# Interface mutations in a minibinder against a DUF5675 domain-containing protein

The target was a DUF5675 domain-containing protein from Hyphomicrobiales.

Target sequence: MEIKLERKITANGAVIGILSGLSVPIYTLEDAWRNNQPNVSCIPPGRYEVKPHAWETSAPFKYKRVWQVHNVRGRSAILIHAGNTHQDTQGCILVGLSMQITQLKSSVSDSRLAVELLRKEIGERPFTLNIA

Starting binder sequence: MSAPTLRFEVRRRSPEYEEFIRELEALGLDVDAEESSDDDDDVVSFTIRRRAGSNPDESAVLDVINAFLQAIQ

Structure prediction before any mutation:
Amino acid sequence: MEIKLERKITANGAVIGILSGLSVPIYTLEDAWRNNQPNVSCIPPGRYEVKPHAWETSAPFKYKRVWQVHNVRGRSAILIHAGNTHQDTQGCILVGLSMQITQLKSSVSDSRLAVELLRKEIGERPFTLNIA
Amino acid sequence: MSAPTLRFEVRRRSPEYEEFIRELEALGLDVDAEESSDDDDDVVSFTIRRRAGSNPDESAVLDVINAFLQAIQ
């Protein structure tokens, strides 16, 4: 199983993109590229193995039954999870069903619904994430 | 997913927004532009929705939006 993330619009400290390889398109929001610096940058483009995170263990609601991107050079704890703006992420990948860009803020919305759709389509299956 | 929505705001004084609307409509989207005069600069808020029964290329849609945002800087 392979999912593609295409990064499209950098604005307001964030990059908005789109996931494909699913039954419907899902928007993403990440921190803008800042040289792969931990906690402030999105991760480098490339192909990554993604595995389930916190499906059997206790975790805060936002991080429970989500996915972790593995083998990212210089990075750890890169998750795909719910959230709205780059201030919610620290280098992780947020997902949503809608997106908004204003003069001051970029965001995604319906983020919990987007995660629920991903749970239905992926579940606990490992997959390849191809970030371009 | 029944009706994803994209929203963004730009200053009304951009000459490019009519062409932007035409490009999005050609991709199979409905565009609603709402103007505001509540502050010192006029703002246009675009609400972009998938037309019923269409299956637009979302990657191309985001490319059009990015190109527009770059043109109005």

All structures and binding effects described here were predicted by computation, not measured.

## Helix 2 and the binder's N-terminal segment

The first variant introduced F8Y, L62Y and N66F into the starting design, which served as the baseline. Predicted affinity was far lower. In the baseline, F8 on binder strand 1 packed against target I101, while on helix 2, L62 lay against target K8, I18 and Y27, and N66 against target I9. All three replacements added bulk and may have crowded the interface, but the variant could not be placed reliably and no single mutation could be blamed.

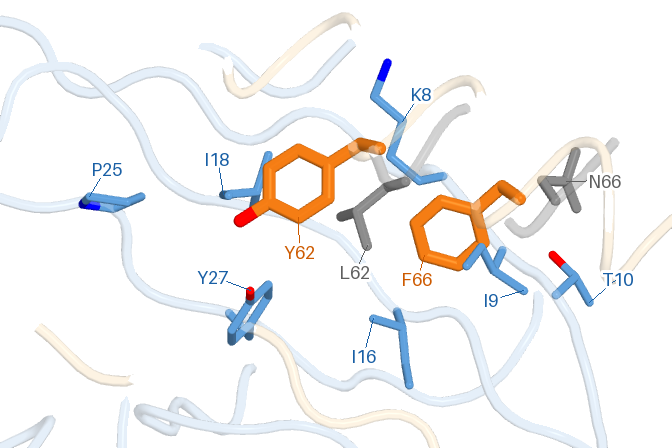
L62Y and N66F laid onto the baseline pose, with old side chains in gray, new ones in orange and target residues, including K8, I9, I18 and Y27, in blue. The close-ups each come from a single predicted structure, whose polar contacts are dashed; a bond that most other predictions lack is treated as absent in the text.

N66R alone left predicted affinity about the same, and the baseline was kept. Where the asparagine had rested against target I9, the arginine formed a hydrogen bond to the backbone of target K8. It also brought a positive charge close to that lysine, so repulsion and lost packing may have cancelled the benefit of the new bond.

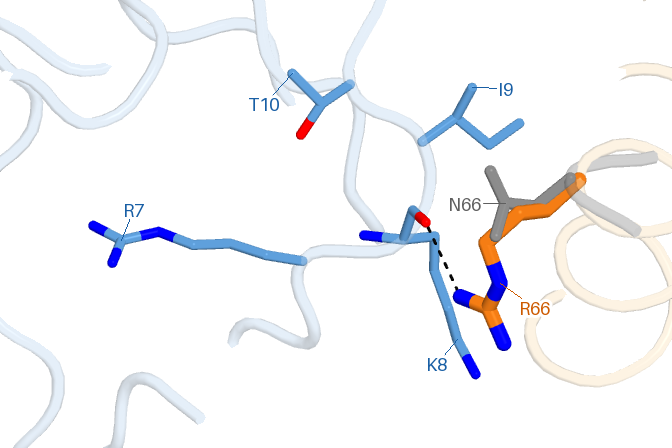
N66R beside target R7, K8, I9 and T10.

With M1F, P4G and F8D, the binder was much less likely to bind, by the model. Binder M1 had packed against target L97 and F8 against target I101, whereas P4 had only grazed the surface. No dependable bound arrangement emerged. Placing a carboxylate beside an isoleucine was plausibly costly, although the flexible glycine or the bulkier first residue could also have contributed.

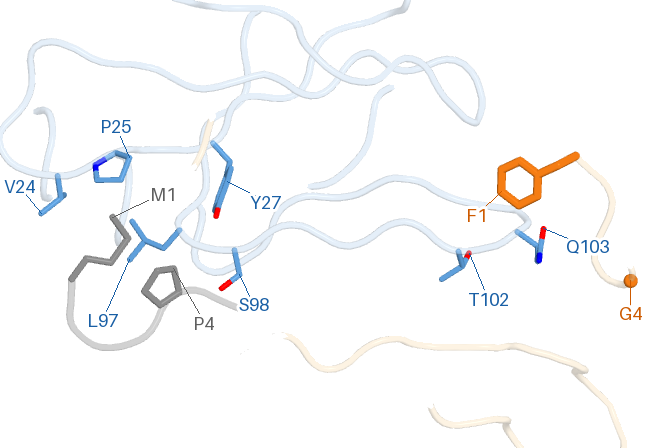
M1F and P4G laid onto the baseline pose near target P25, Y27, L97 and S98.

The combination P4K, E58D and N66D had a roughly neutral predicted effect and was not adopted. On helix 2, the shorter D58 still packed against target I18 and P25 but lost the glutamate's hydrogen bond to target Y27. Binder K4 now packed against that tyrosine and hydrogen-bonded to it, possibly compensating. D66 lay against target I9, as the similarly sized asparagine had.

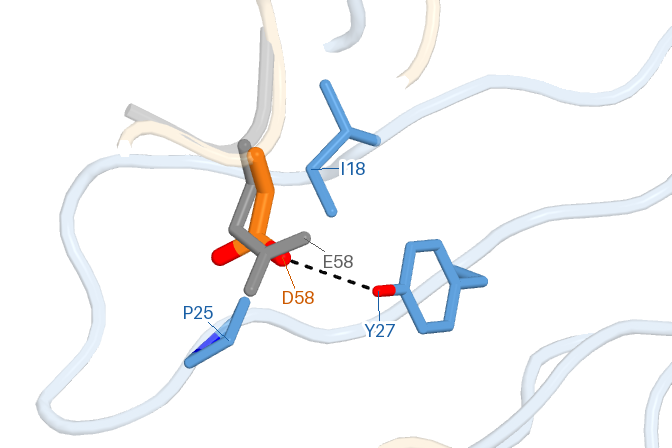
E58D with target I18, P25 and Y27.

A variant carrying T5V, S59A and N66R was about as likely to bind as the baseline, by the model, and was set aside. The backbone of binder T5 had hydrogen-bonded to target S98 and M99, and binder S59 had bonded to target E6 and K8; both replacements made only glancing contact. R66 again reached the backbone of target K8, close to its like charge, and binder R50 gained a hydrogen bond to target Y27. Either the lost bonds mattered little or the new ones offset them.

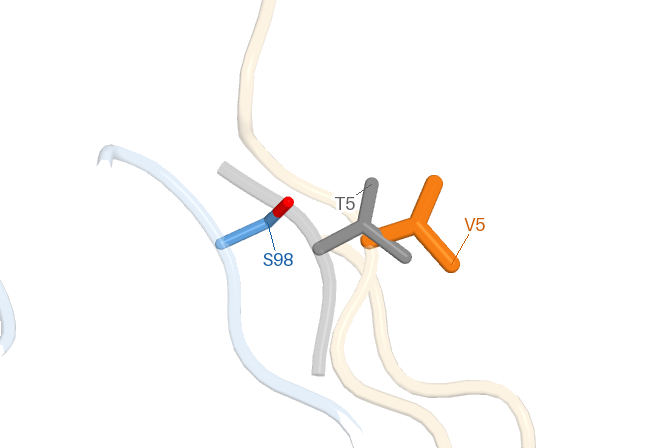
T5V next to target S98.

For L62F alone, the predicted effect was strongly negative. The leucine had fitted against target K8, I18 and Y27, and with phenylalanine the model found no convincing complex. Because both side chains are hydrophobic, the result suggested a limit of size or shape, with a rigid ring unable to sit where the branched leucine did.

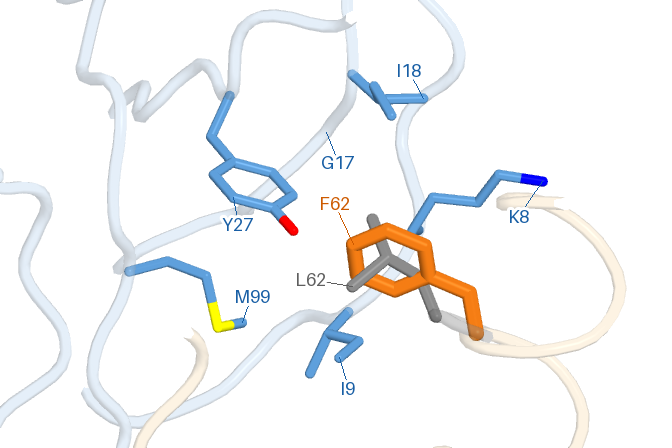
L62F laid onto the baseline pose among target K8, I9, I18 and Y27.

## The N-terminal loop, strand 1 and neighboring helix contacts

S2P, A3P and E9T together gave higher predicted affinity, and this variant became the baseline. Binder S2 and A3 had made no lasting contact with the target. Both prolines formed backbone hydrogen bonds to target S98, and P2 also packed against target S98 and D110. Proline restricts the backbone, so it may have held the loop's carbonyls in a useful orientation.

Strand 1 also settled differently. Binder E9 had paired with the backbone of target I101 and packed against T102, whereas T9 only brushed target Q103, and binder F8 now reached target T102 and Q103 as well as I101. The gain could not be assigned to any one mutation.

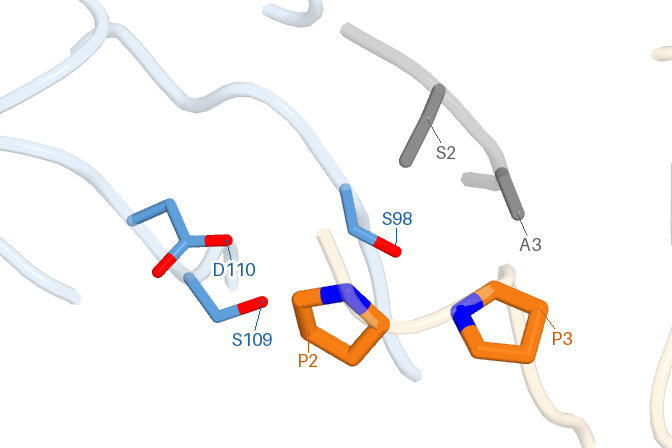
S2P and A3P near target S98, S109 and D110, with the old binder laid onto the new pose.

Adding F8Y, L62K and D63E to this baseline made predicted affinity much lower. Binder L62 had been surrounded by target K8, I9, I18 and Y27, and D63 had formed a salt bridge with target K8. A lysine at position 62 would put charge into a largely nonpolar patch beside another lysine. The longer acid and the added hydroxyl at position 8 might also have interfered, but the complex was too uncertain to read new contacts from it.

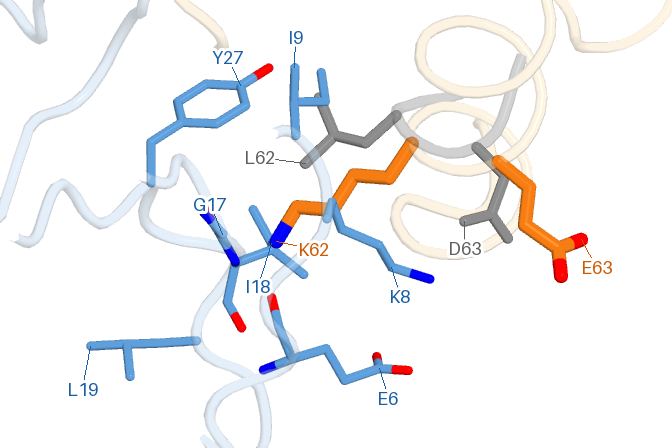
L62K and D63E laid onto the baseline pose near target E6, K8, I9, I18 and Y27.

The single mutation F8H had a large negative predicted effect. Phenylalanine had spanned target I101, T102 and Q103, but histidine kept only Q103. Farther away, binder P2 and P3 lost their bonds to target S98, and M1 moved from target L97 to P25 and Y27. The smaller, more polar ring appeared to anchor the strand less well, with consequences that reached the N-terminus.

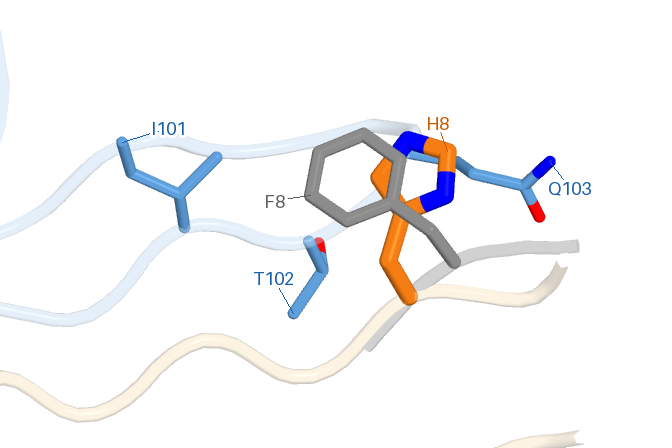
F8H with target I101, T102 and Q103.

M1Y, R7I and L62E made the binder far less likely to bind, by the model. In the baseline, binder M1 touched target L97, while R7 paired with the backbone of target I101 and Q103 and packed against T102. The variant had no trustworthy placement on the target. Burying a glutamate against target I9 and I18, where L62 had been, was a likely liability, though its effect was not separated from the others.

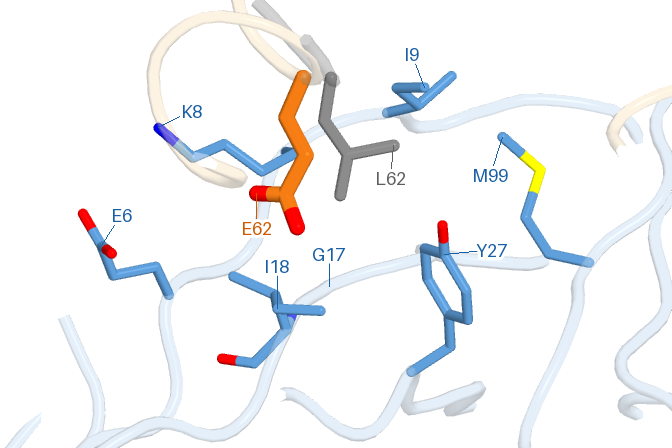
L62E laid onto the baseline pose among target E6, K8, I9, I18 and Y27.

With M1R alone, the predicted effect was positive, and the mutation joined S2P, A3P and E9T in the baseline. Arginine preserved the methionine's packing against target L97 and added a hydrogen bond to the backbone of target P25. Its aliphatic stem presumably stood in for methionine, while its guanidinium group supplied a donor that the methionine side chain lacked.

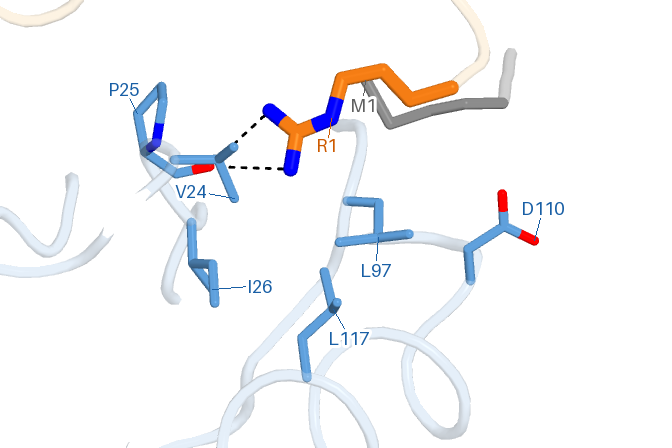
M1R near target V24, P25, I26 and L97.

Predicted affinity was far lower after F8V. Valine made no persistent contact where phenylalanine had covered target I101, T102 and Q103. Binder R1 also let go of target P25 and L97, and P2 stopped packing against target S98. Hydrophobicity and a preference for strands were apparently insufficient at position 8 without the reach of a larger side chain.

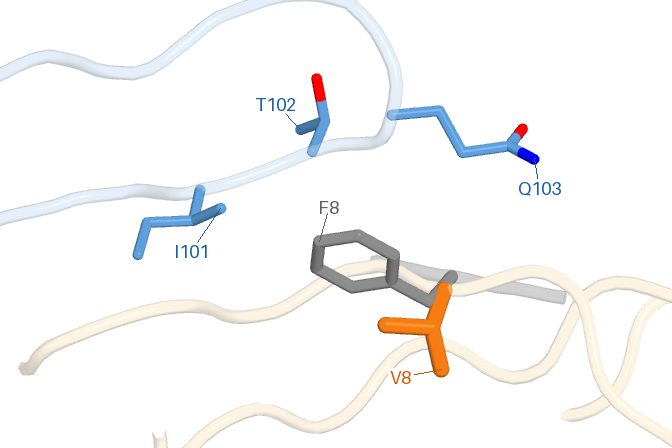
F8V beside target I101, T102 and Q103.

## Helix 2, the strands and their adjoining loops

E58F left the binder much less likely to bind, by the model. The phenylalanine still packed against target I18 and P25 but could not hydrogen-bond to target Y27. The binder shifted, bringing its L6 against target Y27 and M99, while R1 lost its contacts and P2 its bond to target S98. Since aspartate had earlier been tolerated in combination without the Y27 bond, the ring's bulk or nonpolar character may have mattered as well as the missing bond.

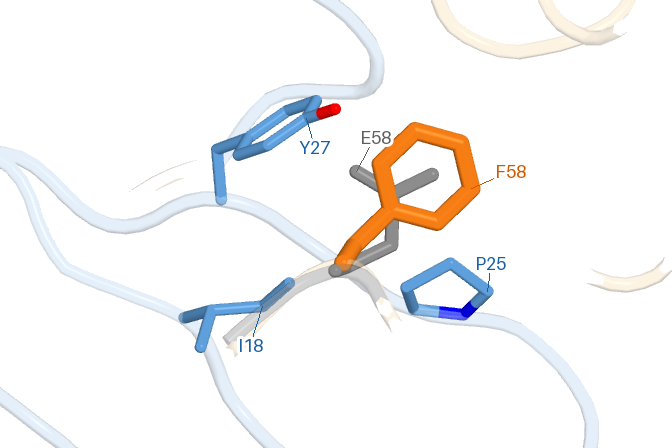
E58F with target I18, P25 and Y27.

The predicted effect of R11P, D41Q and V43L was negative. None of these binder positions, two in loops and one in strand 3, engaged the target consistently before or after mutation. Binder P2 lost its packing against target S98, but the contacts otherwise offered little explanation.

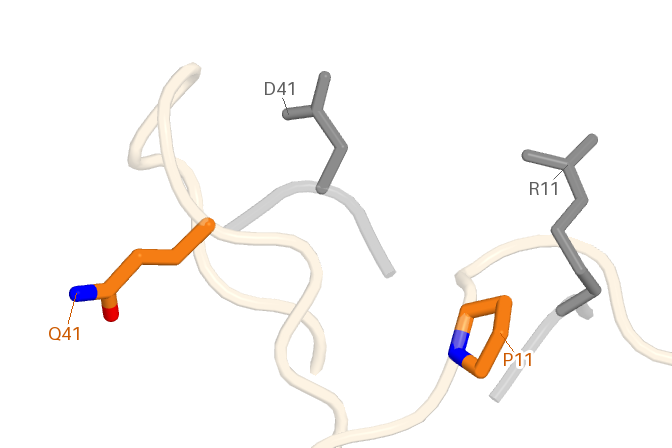
R11P and D41Q, with no target residue close enough to be drawn.

Combining R50P, E58F and S59A gave much lower predicted affinity. Binder F58 again packed against target I18 and P25 without bonding to Y27, and A59 gave up the serine's bonds to target E6 and K8. The same N-terminal contacts were lost as with E58F alone, which could by itself have accounted for the result. Position 50 made no stable target contact, although a proline there might have disturbed strand 3.

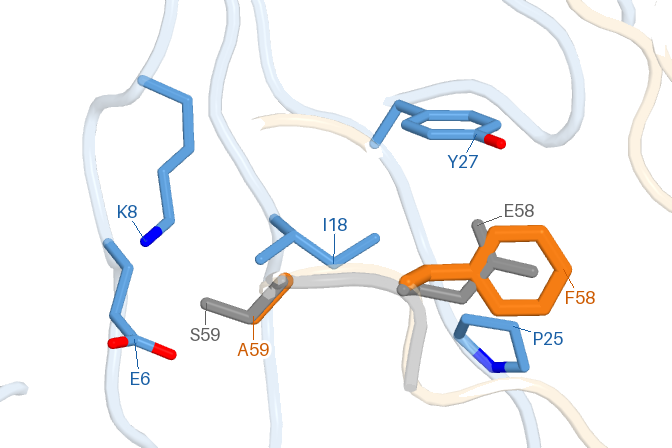
E58F and S59A near target E6, K8, I18, P25 and Y27.

The reversion R1M, together with F8I and E58L, had a strongly negative predicted effect. The binder shifted, and its M1 lay against target L117 in place of P25 and L97. Binder I8 reached only target I101, L58 kept its packing but lacked the bond to target Y27, and P2 detached from target S98 and D110. With the loop, strand and helix all altered, the loss may have had several sources.

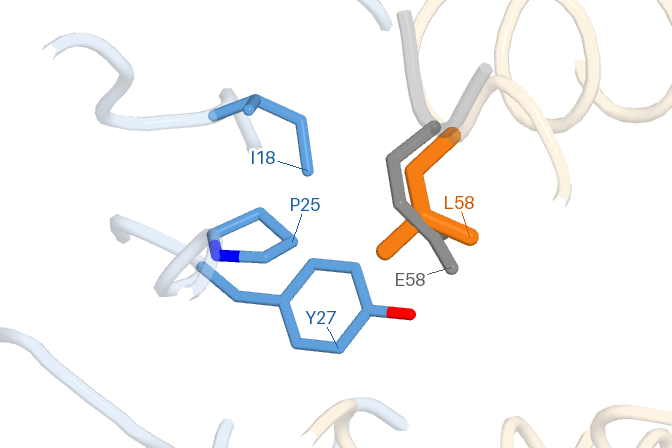
E58L beside target I18, P25 and Y27.

With P3H, F8I and N66Y, predicted affinity was lower, and the baseline stood. Binder H3 lost the proline's backbone bond to target S98, I8 again touched only target I101, and Y66 maintained packing against target I9. Binder L6 and R7 gained contacts around target M99, but R1 came away from target P25 and L97, and P2 lost its bond to S98. As in the preceding variants at position 58, extra strand contacts did not seem to make up for the losses elsewhere.

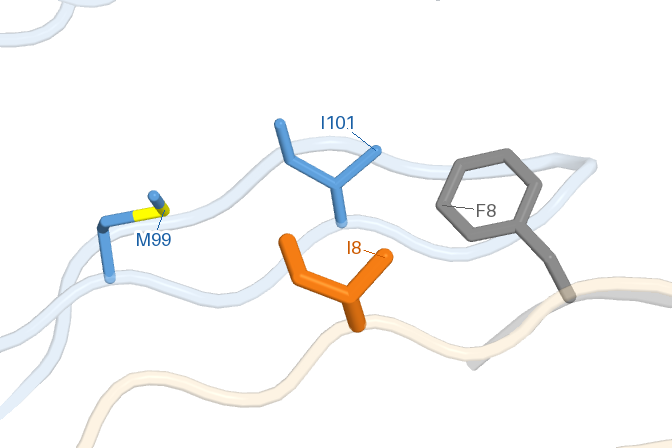
F8I near target M99 and I101, with the old binder laid onto the new pose.

## The interface as a whole

The best design carried M1R, S2P, A3P and E9T, and its predicted affinity was far higher than that of the starting design. Its interface was modelled with confidence, and in it binder T9 formed a hydrogen bond to target Q103.

Final binder sequence: RPPPTLRFTVRRRSPEYEEFIRELEALGLDVDAEESSDDDDDVVSFTIRRRAGSNPDESAVLDVINAFLQAIQ

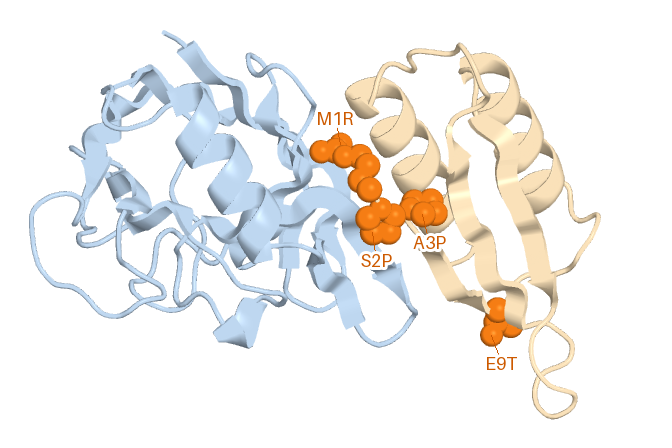
The whole final complex, with the target in pale blue, the binder in pale orange and the side chains of M1R, S2P, A3P and E9T as orange spheres.

The predictions favored a binder whose strand 1 paired, through the backbone of T5 and R7, with target M99 and I101. Ahead of that strand, they favored arginine at position 1, able both to pack against target L97 and to donate a hydrogen bond to target P25. Prolines at positions 2 and 3, beside target S98, were favored as a set with T9. Position 8 did best with the large nonpolar ring of phenylalanine across target I101 to Q103: histidine and valine were each strongly disfavored, and no combination that replaced it matched its baseline.

On helix 2, the predictions favored leucine at position 62 against target K8, I9, I18 and Y27, and an acidic residue at position 58, where glutamate could bond to target Y27. Binder D63 supplied a salt bridge to target K8 but was never varied alone, while positions 59 and 66 appeared more permissive. The changes to avoid, by the model, were a smaller or more polar residue at position 8, a bulky hydrophobic residue at 58, an aromatic ring or probably a charge at 62, and mutations that drew the N-terminal loop away from target L97 and S98.